The surface this binder covers, on a DUF3060 domain-containing protein from Chryseobacterium, is made of short strands and glycine-rich loops. Glycine has no side chain, so it leaves the backbone open to a partner. Around the glycines lie serines, threonines, a few hydrophobic residues and several acidic ones.

Target sequence: MKSIKTAAIFGILLLGTGTAFAQSRKTESTKGVEQTDGKVIEVEGVGHKLNYTLNGGIVQVSGGDNTVTVKGSAKKISVSGTGNKVYIDKVDNVTIEGGSNTVYYRTSGTKSGKPNSSLTGVGNKVVKQ

The starting design is an 84-residue minibinder: MNSQLEGLSPEQRALVERFYEKFYPTFREASLYAQQGEEALKAFFERMEELARKNGVPDYVYNKVGRDLYEIELRILRRHLARQ

This is the structural model for those sequences.
């Protein structure tokens, strides 16, 4: 059975439920002036497109097809699931598991200038911008 | 591809990569099925295994992709349910 028909049905249901699901985990969304270390940004679900500012701390993304843009830095980014994209200015450690997840970074605070990375699965990448 | 493909020959890796690229839009839907529960997620991956078989991908090749993705999505779902 082709998943195209199933995807169309789920697409309709996702639109109805995705909005509520997208908002339930955003209590730690960083406002423009709050730059505290130790924050944990946690994104769960499908198809979220979210922007944060972070000054140290941890970013955790789980689920599918999420795009998370983080201005600033994180000590660690963890991505689990399928098709997630995370953009960040500076990151030291990256863990990715699943399929086709990508973390884009500009700089790293490690001695090598590259994040310490652990990748499990297929098609996962850590890419310098 | 990344280190998860250890133990596969170059030909086997090409098969895994070709199948994944061809059906990536479908694999991307795994998290949508996880939102419906463990039975739906399991059924989705069982259908993906059958699709791989019908497209000439040996079971052991598919298992390097599908089983890992299923276990990852299942762990995400179970963690979500434990939080309520």
């Amino acid at each position: 059975m082709k998943s195209i028909k199933t995807a169309a049905i789920f697409g309709i249901l996702l639109l109805g439920t995705g909005t509520a699901f997208a908002q339930s985990r955003k209590t730690e969304s960083t406002k423009g002036v709050e730059q505290t270390d130790g924050k944990v940004i946690e994104v769960e679900g499908v198809g979220h497109k979210l922007n944060y500012t972070l000054n140290g701390g941890i970013v955790q993304v789980s689920g599918g097809d999420n795009t998370v843009t983080v201005k600033g830095s994180a000590k660690k980014i963890s991505v689990s699931g399928t098709g997630n994209k995370v953009y960040i200015d500076k990151v030291d450690n990256v863990t990715i598991e699943g399929g086709s997840n990508t973390v884009y970074y500009r700089t790293s605070g490690t001695k090598s200038g590259k994040p310490n990375s652990s990748l499990t699965g297929v098609g996962n990448k850590v890419v310098k911008q | 591809m990344n280190s998860q493909l250890e133990g596969l020959s170059p030909e086997q890796r090409a098969l895994v990569e070709r199948f994944y690229e061809k059906f990536y839009p479908t694999f991307r839907e795994a998290s949508l099925y996880a939102q419906q529960g463990e039975e739906a997620l399991k059924a989705f991956f069982e259908r993906m295994e059958e699709l791989a078989r019908k497209n000439g991908v040996p079971d052991y090749v598919y298992n390097k992709v599908g089983r890992d993705l299923y276990e990852i999505e299942l762990r995400i779902l179970r963690r979500h349910l434990a939080r309520q």

All structures and outcomes here are computed, and it would take experiments to confirm them.

At the start, the binder's helix 1 lays Tyr20 and Tyr24 against target Ser100 and pairs Arg28 with target Asp65. Helix 3 brings the hydrophobic Val65, Leu69, Ile72 and Ile76 to the surface, while its Arg75 and Arg83 reach target glutamates. In the binder's N-terminal loop, Gln4 rests on target Thr120 and Gly121. Each trial makes one substitution in the reference, the best design so far, and is judged against it.

Trial 1 applies Arg79→Lys in helix 3, and predicted binding stays about the same. The arginine hydrogen-bonds to target Ser62, whereas the lysine forms a salt bridge with target Glu42. The binder shifts, and its Ser3 and Gln4 gain backbone hydrogen bonds to target Leu119. These changes seem to balance out, and the reference keeps Arg79.

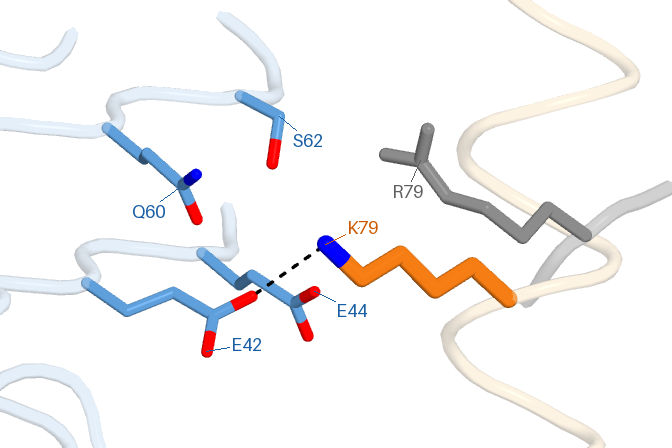
Arg79→Lys, with the old side chain in gray, the new one in orange, and target Glu42, Glu44, Gln60 and Ser62 in blue. Dashes in these pictures mark polar contacts in a single prediction; the text follows the consensus of the predictions, so the two can differ.

Checked in silico, Met1→Ser looks like an upgrade in trial 2. The methionine at the binder's N-terminus has no steady partner, but the serine makes backbone-to-backbone hydrogen bonds with target Ser117 and Leu119. In the adjusted pose, binder Ser3 also bonds to the backbone of that leucine, while binder Val65 leaves target Val122. A smaller, polar residue may help the tail lie alongside the target's strand. Ser1 is carried forward.

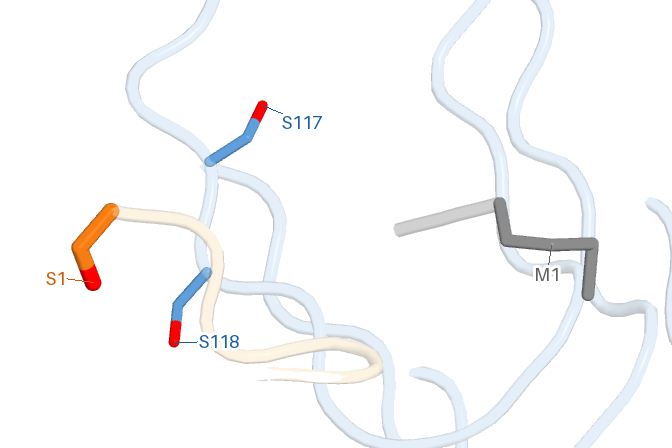
Met1→Ser beside target Ser117 and Ser118, with the old binder laid onto the new pose.

In trial 3, Arg83→Ile pushes predicted binding sharply downward. The arginine, at the end of helix 3, forms salt bridges with target Glu42 and Glu44. Isoleucine is short and uncharged, and with it the binder cannot be placed reliably on the target. The loss of that charge pairing is the likely cause.

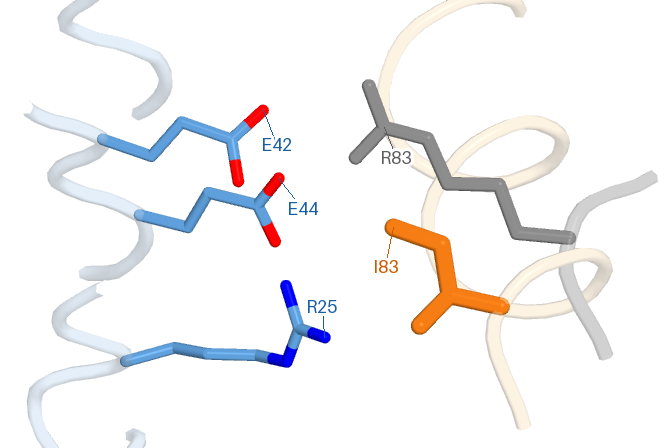
Arg83→Ile, shown with target Arg25, Glu42 and Glu44.

Trial 4 assesses Ile72→Tyr, whose modelled binding is far weaker than that of the reference. Ile72 sits within helix 3 and presses against target Glu97. The variant has no dependable bound arrangement, so its contacts cannot be read, but a long aromatic side chain plausibly needs more room than this spot offers.

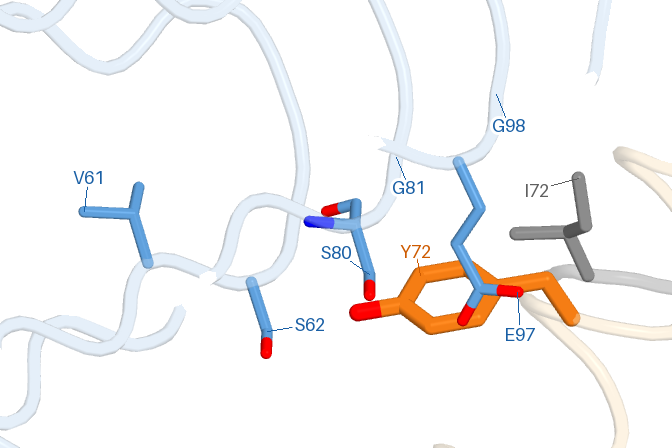
Ile72→Tyr laid onto the earlier design's pose, among target Val61, Ser62, Ser80, Gly81, Glu97 and Gly98.

With Gln84→Val in trial 5, the predicted interaction suffers. This is the binder's C-terminal residue, and neither glutamine nor valine holds a lasting contact with the target. The pose moves, but the contacts do not explain the decline.

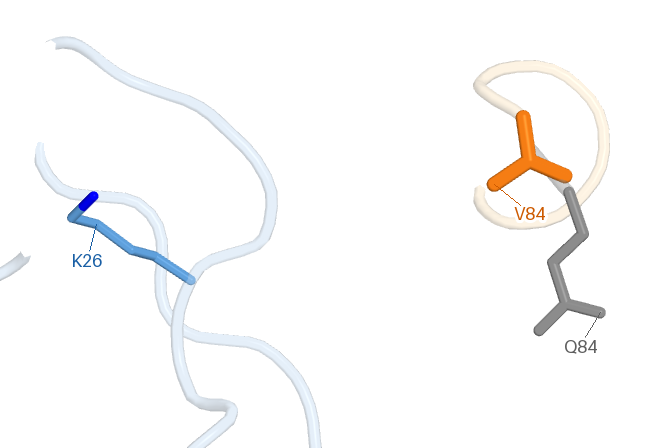
Gln84→Val, shown with target Lys26.

Carrying Arg83→Gln, the modelled complex of trial 6 appears less stable than the reference. The salt bridges to target Glu42 and Glu44 give way to a glancing touch on Glu44, and the binder repositions. Glutamine costs less than isoleucine does, perhaps because it is polar, but both results suggest that this acidic patch prefers a long, positively charged partner.

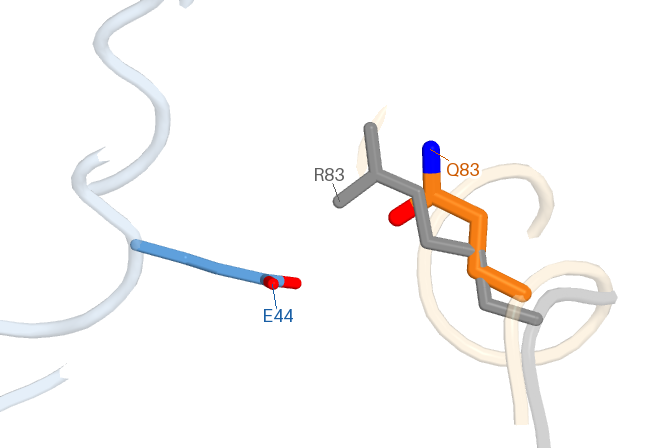
Arg83→Gln near target Glu44, with the old binder superimposed on the new pose.

When Gln35→Arg is applied in trial 7, binding is expected to weaken. The glutamine, in helix 1, only grazes target Gly45 and Val46, while the arginine finds a salt bridge with target Glu28. As the pose changes, binder Glu29 and Leu32 meet target Phe21, and binder Gln4 trades a hydrogen bond to the backbone of target Asn124 for one to Gly121. The new salt bridge may come at the price of a poorer overall fit.

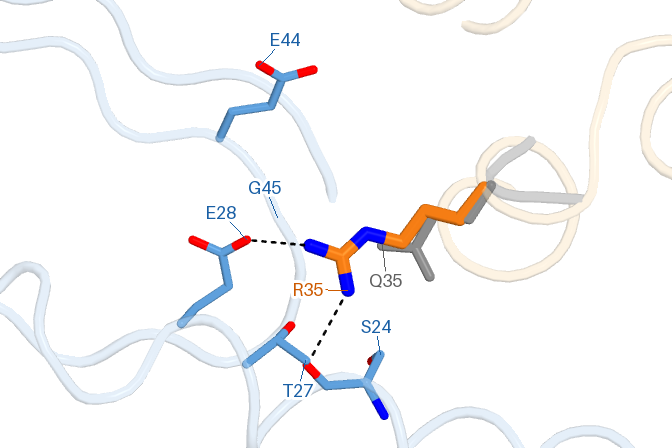
Gln35→Arg with target Ser24, Thr27, Glu28, Glu44 and Gly45, the old binder overlaid on the new pose.

Trial 8 checks Glu29→Lys, and the prediction is an improvement. Neither residue at this helix 1 position touches the target steadily, and the contact gained is elsewhere, where binder Val65 returns to target Val122. Swapping a negative charge for a positive one could suit the acidic surface from a distance, though direct contacts leave the reason open. Lys29 joins Ser1 in the reference.

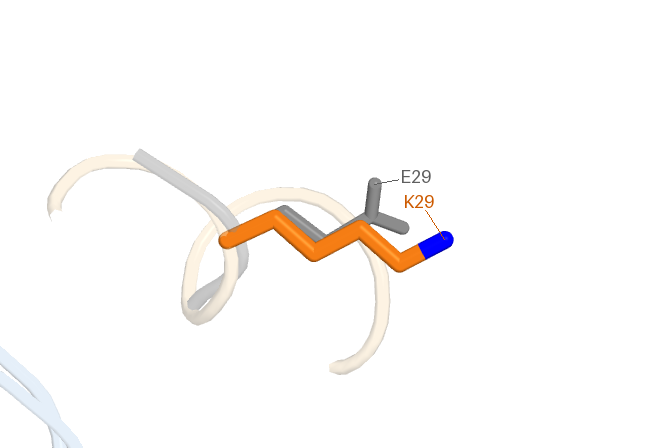
Glu29→Lys, with the old binder laid onto the new pose and no target residue close enough to draw.

Leu69→Gly, in trial 9, sends computed binding steeply down. In the reference, this helix 3 leucine covers target Gly98 and Val122, and without it no convincing pose emerges. Glycine removes the hydrophobic side chain and also tends to destabilize helices, so either effect could be responsible.

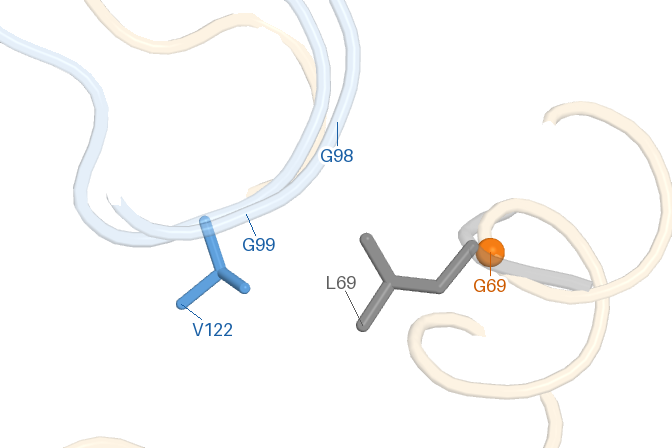
Leu69→Gly placed on the earlier design's pose, opposite target Gly98, Gly99 and Val122.

The variant in trial 10 is Tyr20→Leu, and its predicted binding falls far below that of the reference. Both side chains reach from helix 1 to target Val122. With leucine, however, the binder shifts, and its Ser3 and Ser31 lose their hydrogen bonds to the backbone of target Leu119 and Gly64, respectively. The larger ring may help seat the binder so that these distant contacts can form.

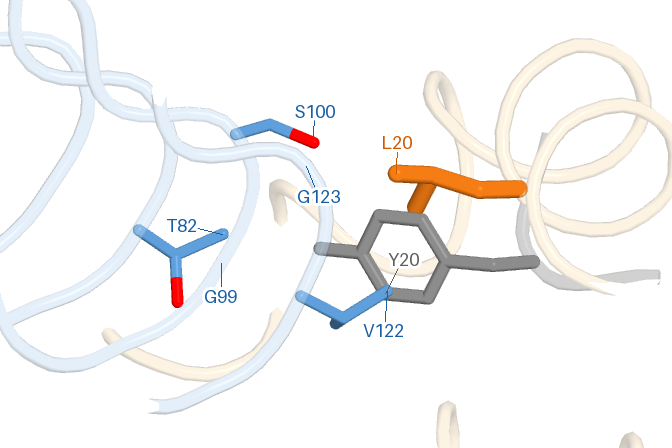
Tyr20→Leu, shown with target Thr82, Gly99, Ser100, Val122 and Gly123.

The computed interaction suffers with Gln4→Lys in trial 11. In the reference, this loop glutamine lies along target Leu119 through Val122 and hydrogen-bonds to Gly123 and Asn124. Lysine keeps only the packing against Thr120 and Gly121. The tail rearranges, with binder Asn2 moving to target Gly121 and binder Ser1 and Ser3 each losing a backbone hydrogen bond. Glutamine's amide can both donate and accept hydrogen bonds, which probably suits exposed backbone better than lysine's charged tip.

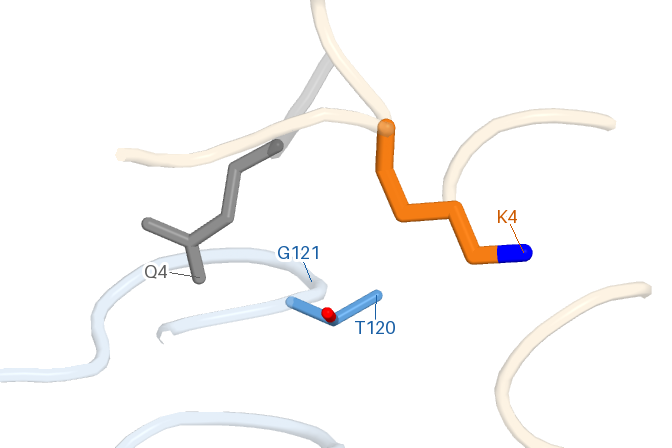
Gln4→Lys beside target Thr120 and Gly121, with the old binder aligned to the new pose.

Carrying Tyr20→Glu, the complex in trial 12 is predicted to be much less stable than the reference. Glutamate still touches target Val122 and even hydrogen-bonds to target Ser100. Yet the pose changes, binder Gln4 and Leu5 come away from that valine, and binder Ser3 loses a hydrogen bond to the backbone of target Leu119. Since a hydrophobic and a charged replacement both fare badly, the missing aromatic ring is a plausible common cause.

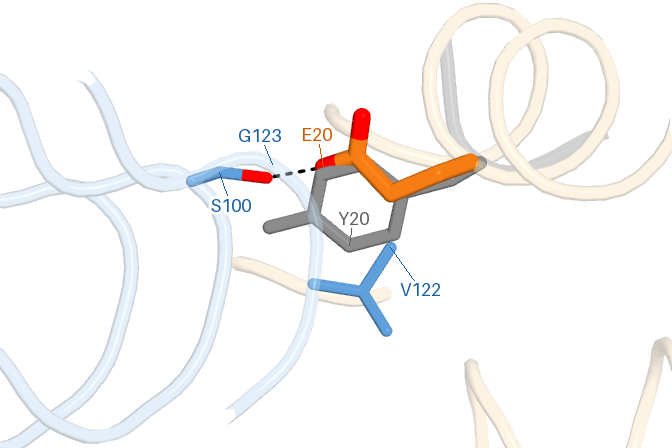
Tyr20→Glu with target Ser100, Val122 and Gly123, the old binder laid onto the new pose.

When Asp68→Phe is applied in trial 13, modelled binding strengthens. The aspartate in helix 3 makes no stable contact, whereas the phenylalanine lies against target Gly98, Thr120 and Gly121. A flat ring is a good match for glycine-rich backbone, and removing a negative charge may help too. The binder resettles: its Asn2 engages target Gly121 and its His80 meets target Phe21, while the tail gives up some contacts with target Ser117 and Leu119. Phe68 enters the reference alongside Ser1 and Lys29.

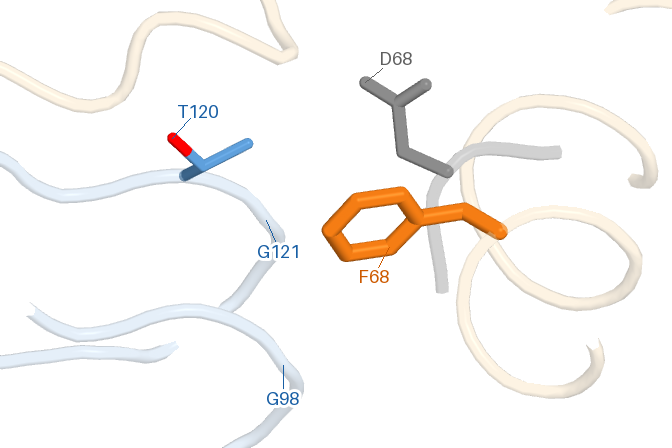
Asp68→Phe, shown with target Gly98, Thr120 and Gly121.

Checked computationally in trial 14, Tyr20→Trp looks like a wash. In the current reference, the tyrosine contacts target Gly99, Ser100 and Val122 and hydrogen-bonds to both the side chain and backbone of Ser100. Tryptophan keeps all but the backbone bond and adds target Thr82, while binder Asn2 loses its hydrogen bond to target Gly121. This fits the idea that the position needs a large aromatic ring. Tyr20 stays.

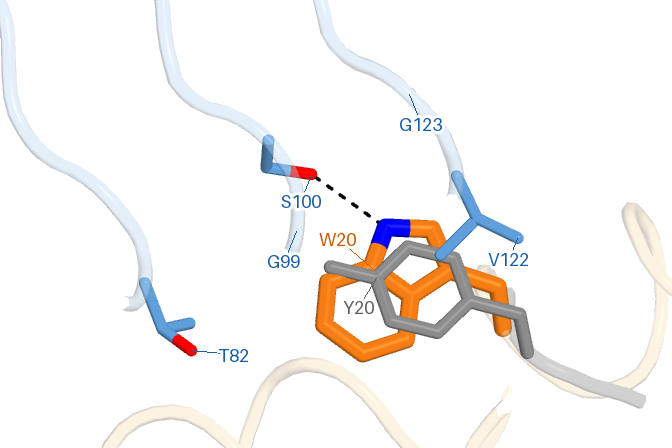
Tyr20→Trp among target Thr82, Gly99, Ser100, Val122 and Gly123.

In trial 15, Arg28→Leu pushes predicted binding downward. Helix 1 exchanges its salt bridge to target Asp65 for packing against target Thr82. In the altered pose, binder Ser1 gains a backbone bond to target Leu119, but binder Asn2, Tyr24 and His80 lose their packing against target Gly121, Ser100 and Phe21, respectively. A nonpolar contact apparently cannot replace the charge pair.

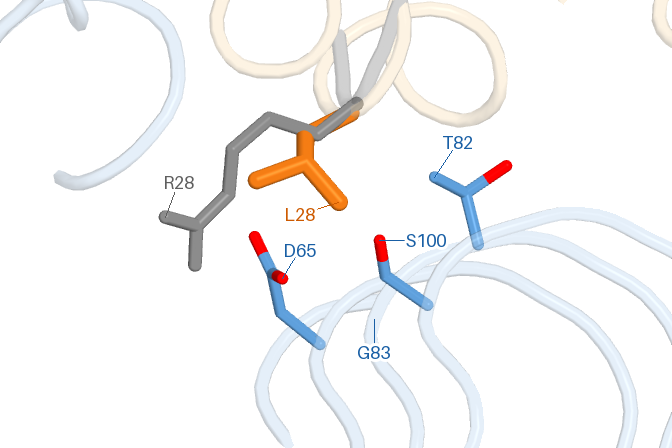
Arg28→Leu near target Asp65, Thr82, Gly83 and Ser100, with the old binder overlaid on the new pose.

Trial 16 assesses Leu5→Gly, and its computed binding is weaker than that of the reference. This loop leucine only brushes target Gly121 and Val122, and glycine makes no steady contact. Its neighbours lose more: binder Asn2 lets go of target Gly121, and binder Ser3 drops its hydrogen bond to target Thr120. Glycine's flexibility may loosen the tail, and Leu5 is retained.

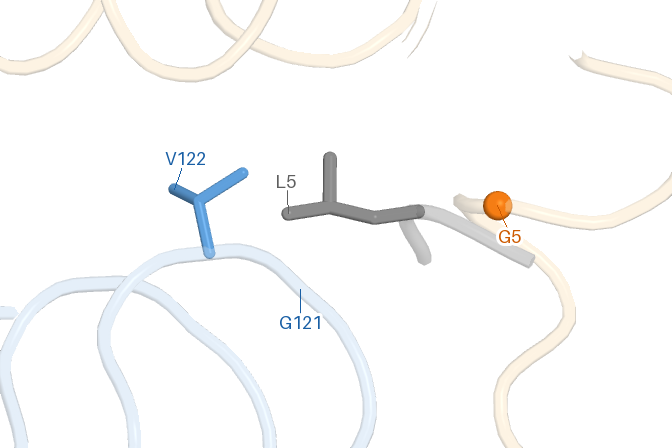
Leu5→Gly, shown with target Gly121 and Val122.

The best design overall is Met1→Ser/Glu29→Lys/Asp68→Phe, which ranks far above the start and has a confidently predicted interface.

Final sequence: SNSQLEGLSPEQRALVERFYEKFYPTFRKASLYAQQGEEALKAFFERMEELARKNGVPDYVYNKVGRFLYEIELRILRRHLARQ

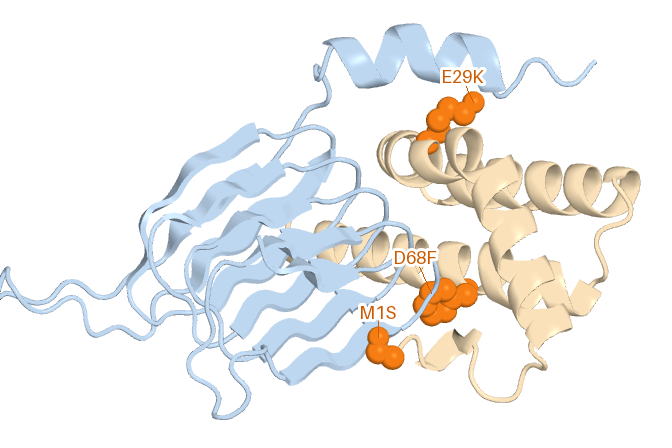
The whole final complex, with the target in pale blue, the binder in pale orange and the side chains of Met1→Ser/Glu29→Lys/Asp68→Phe as orange spheres.

Against this target, the predictions favor a binder that covers the glycine-rich loops with substantial side chains. That means tyrosine or tryptophan at binder position 20, over target Gly99, Ser100 and Val122, and phenylalanine at 68 and leucine at 69, over target Gly98. Nearby, binder position 72 does much better with compact isoleucine than with tyrosine.

They also favor positive charge opposite the acidic residues, with binder Arg28 facing target Asp65 and binder Arg83 facing target Glu42 and Glu44. Binder Arg75 pairs with target Glu97 in the same way, though no trial tests it, and lysine is preferred to glutamate at binder position 29. The binder's tail does best with Ser1, Gln4 and Leu5, running alongside target Leu119 to Gly121.

The changes to avoid, by these predictions, are removing the ring at binder position 20, neutralizing 28 or 83, and putting glycine at 5 or 69, lysine at 4, arginine at 35 or valine at 84. A new hydrogen bond or salt bridge is worth having only if the rest of the binder still sits well on the target.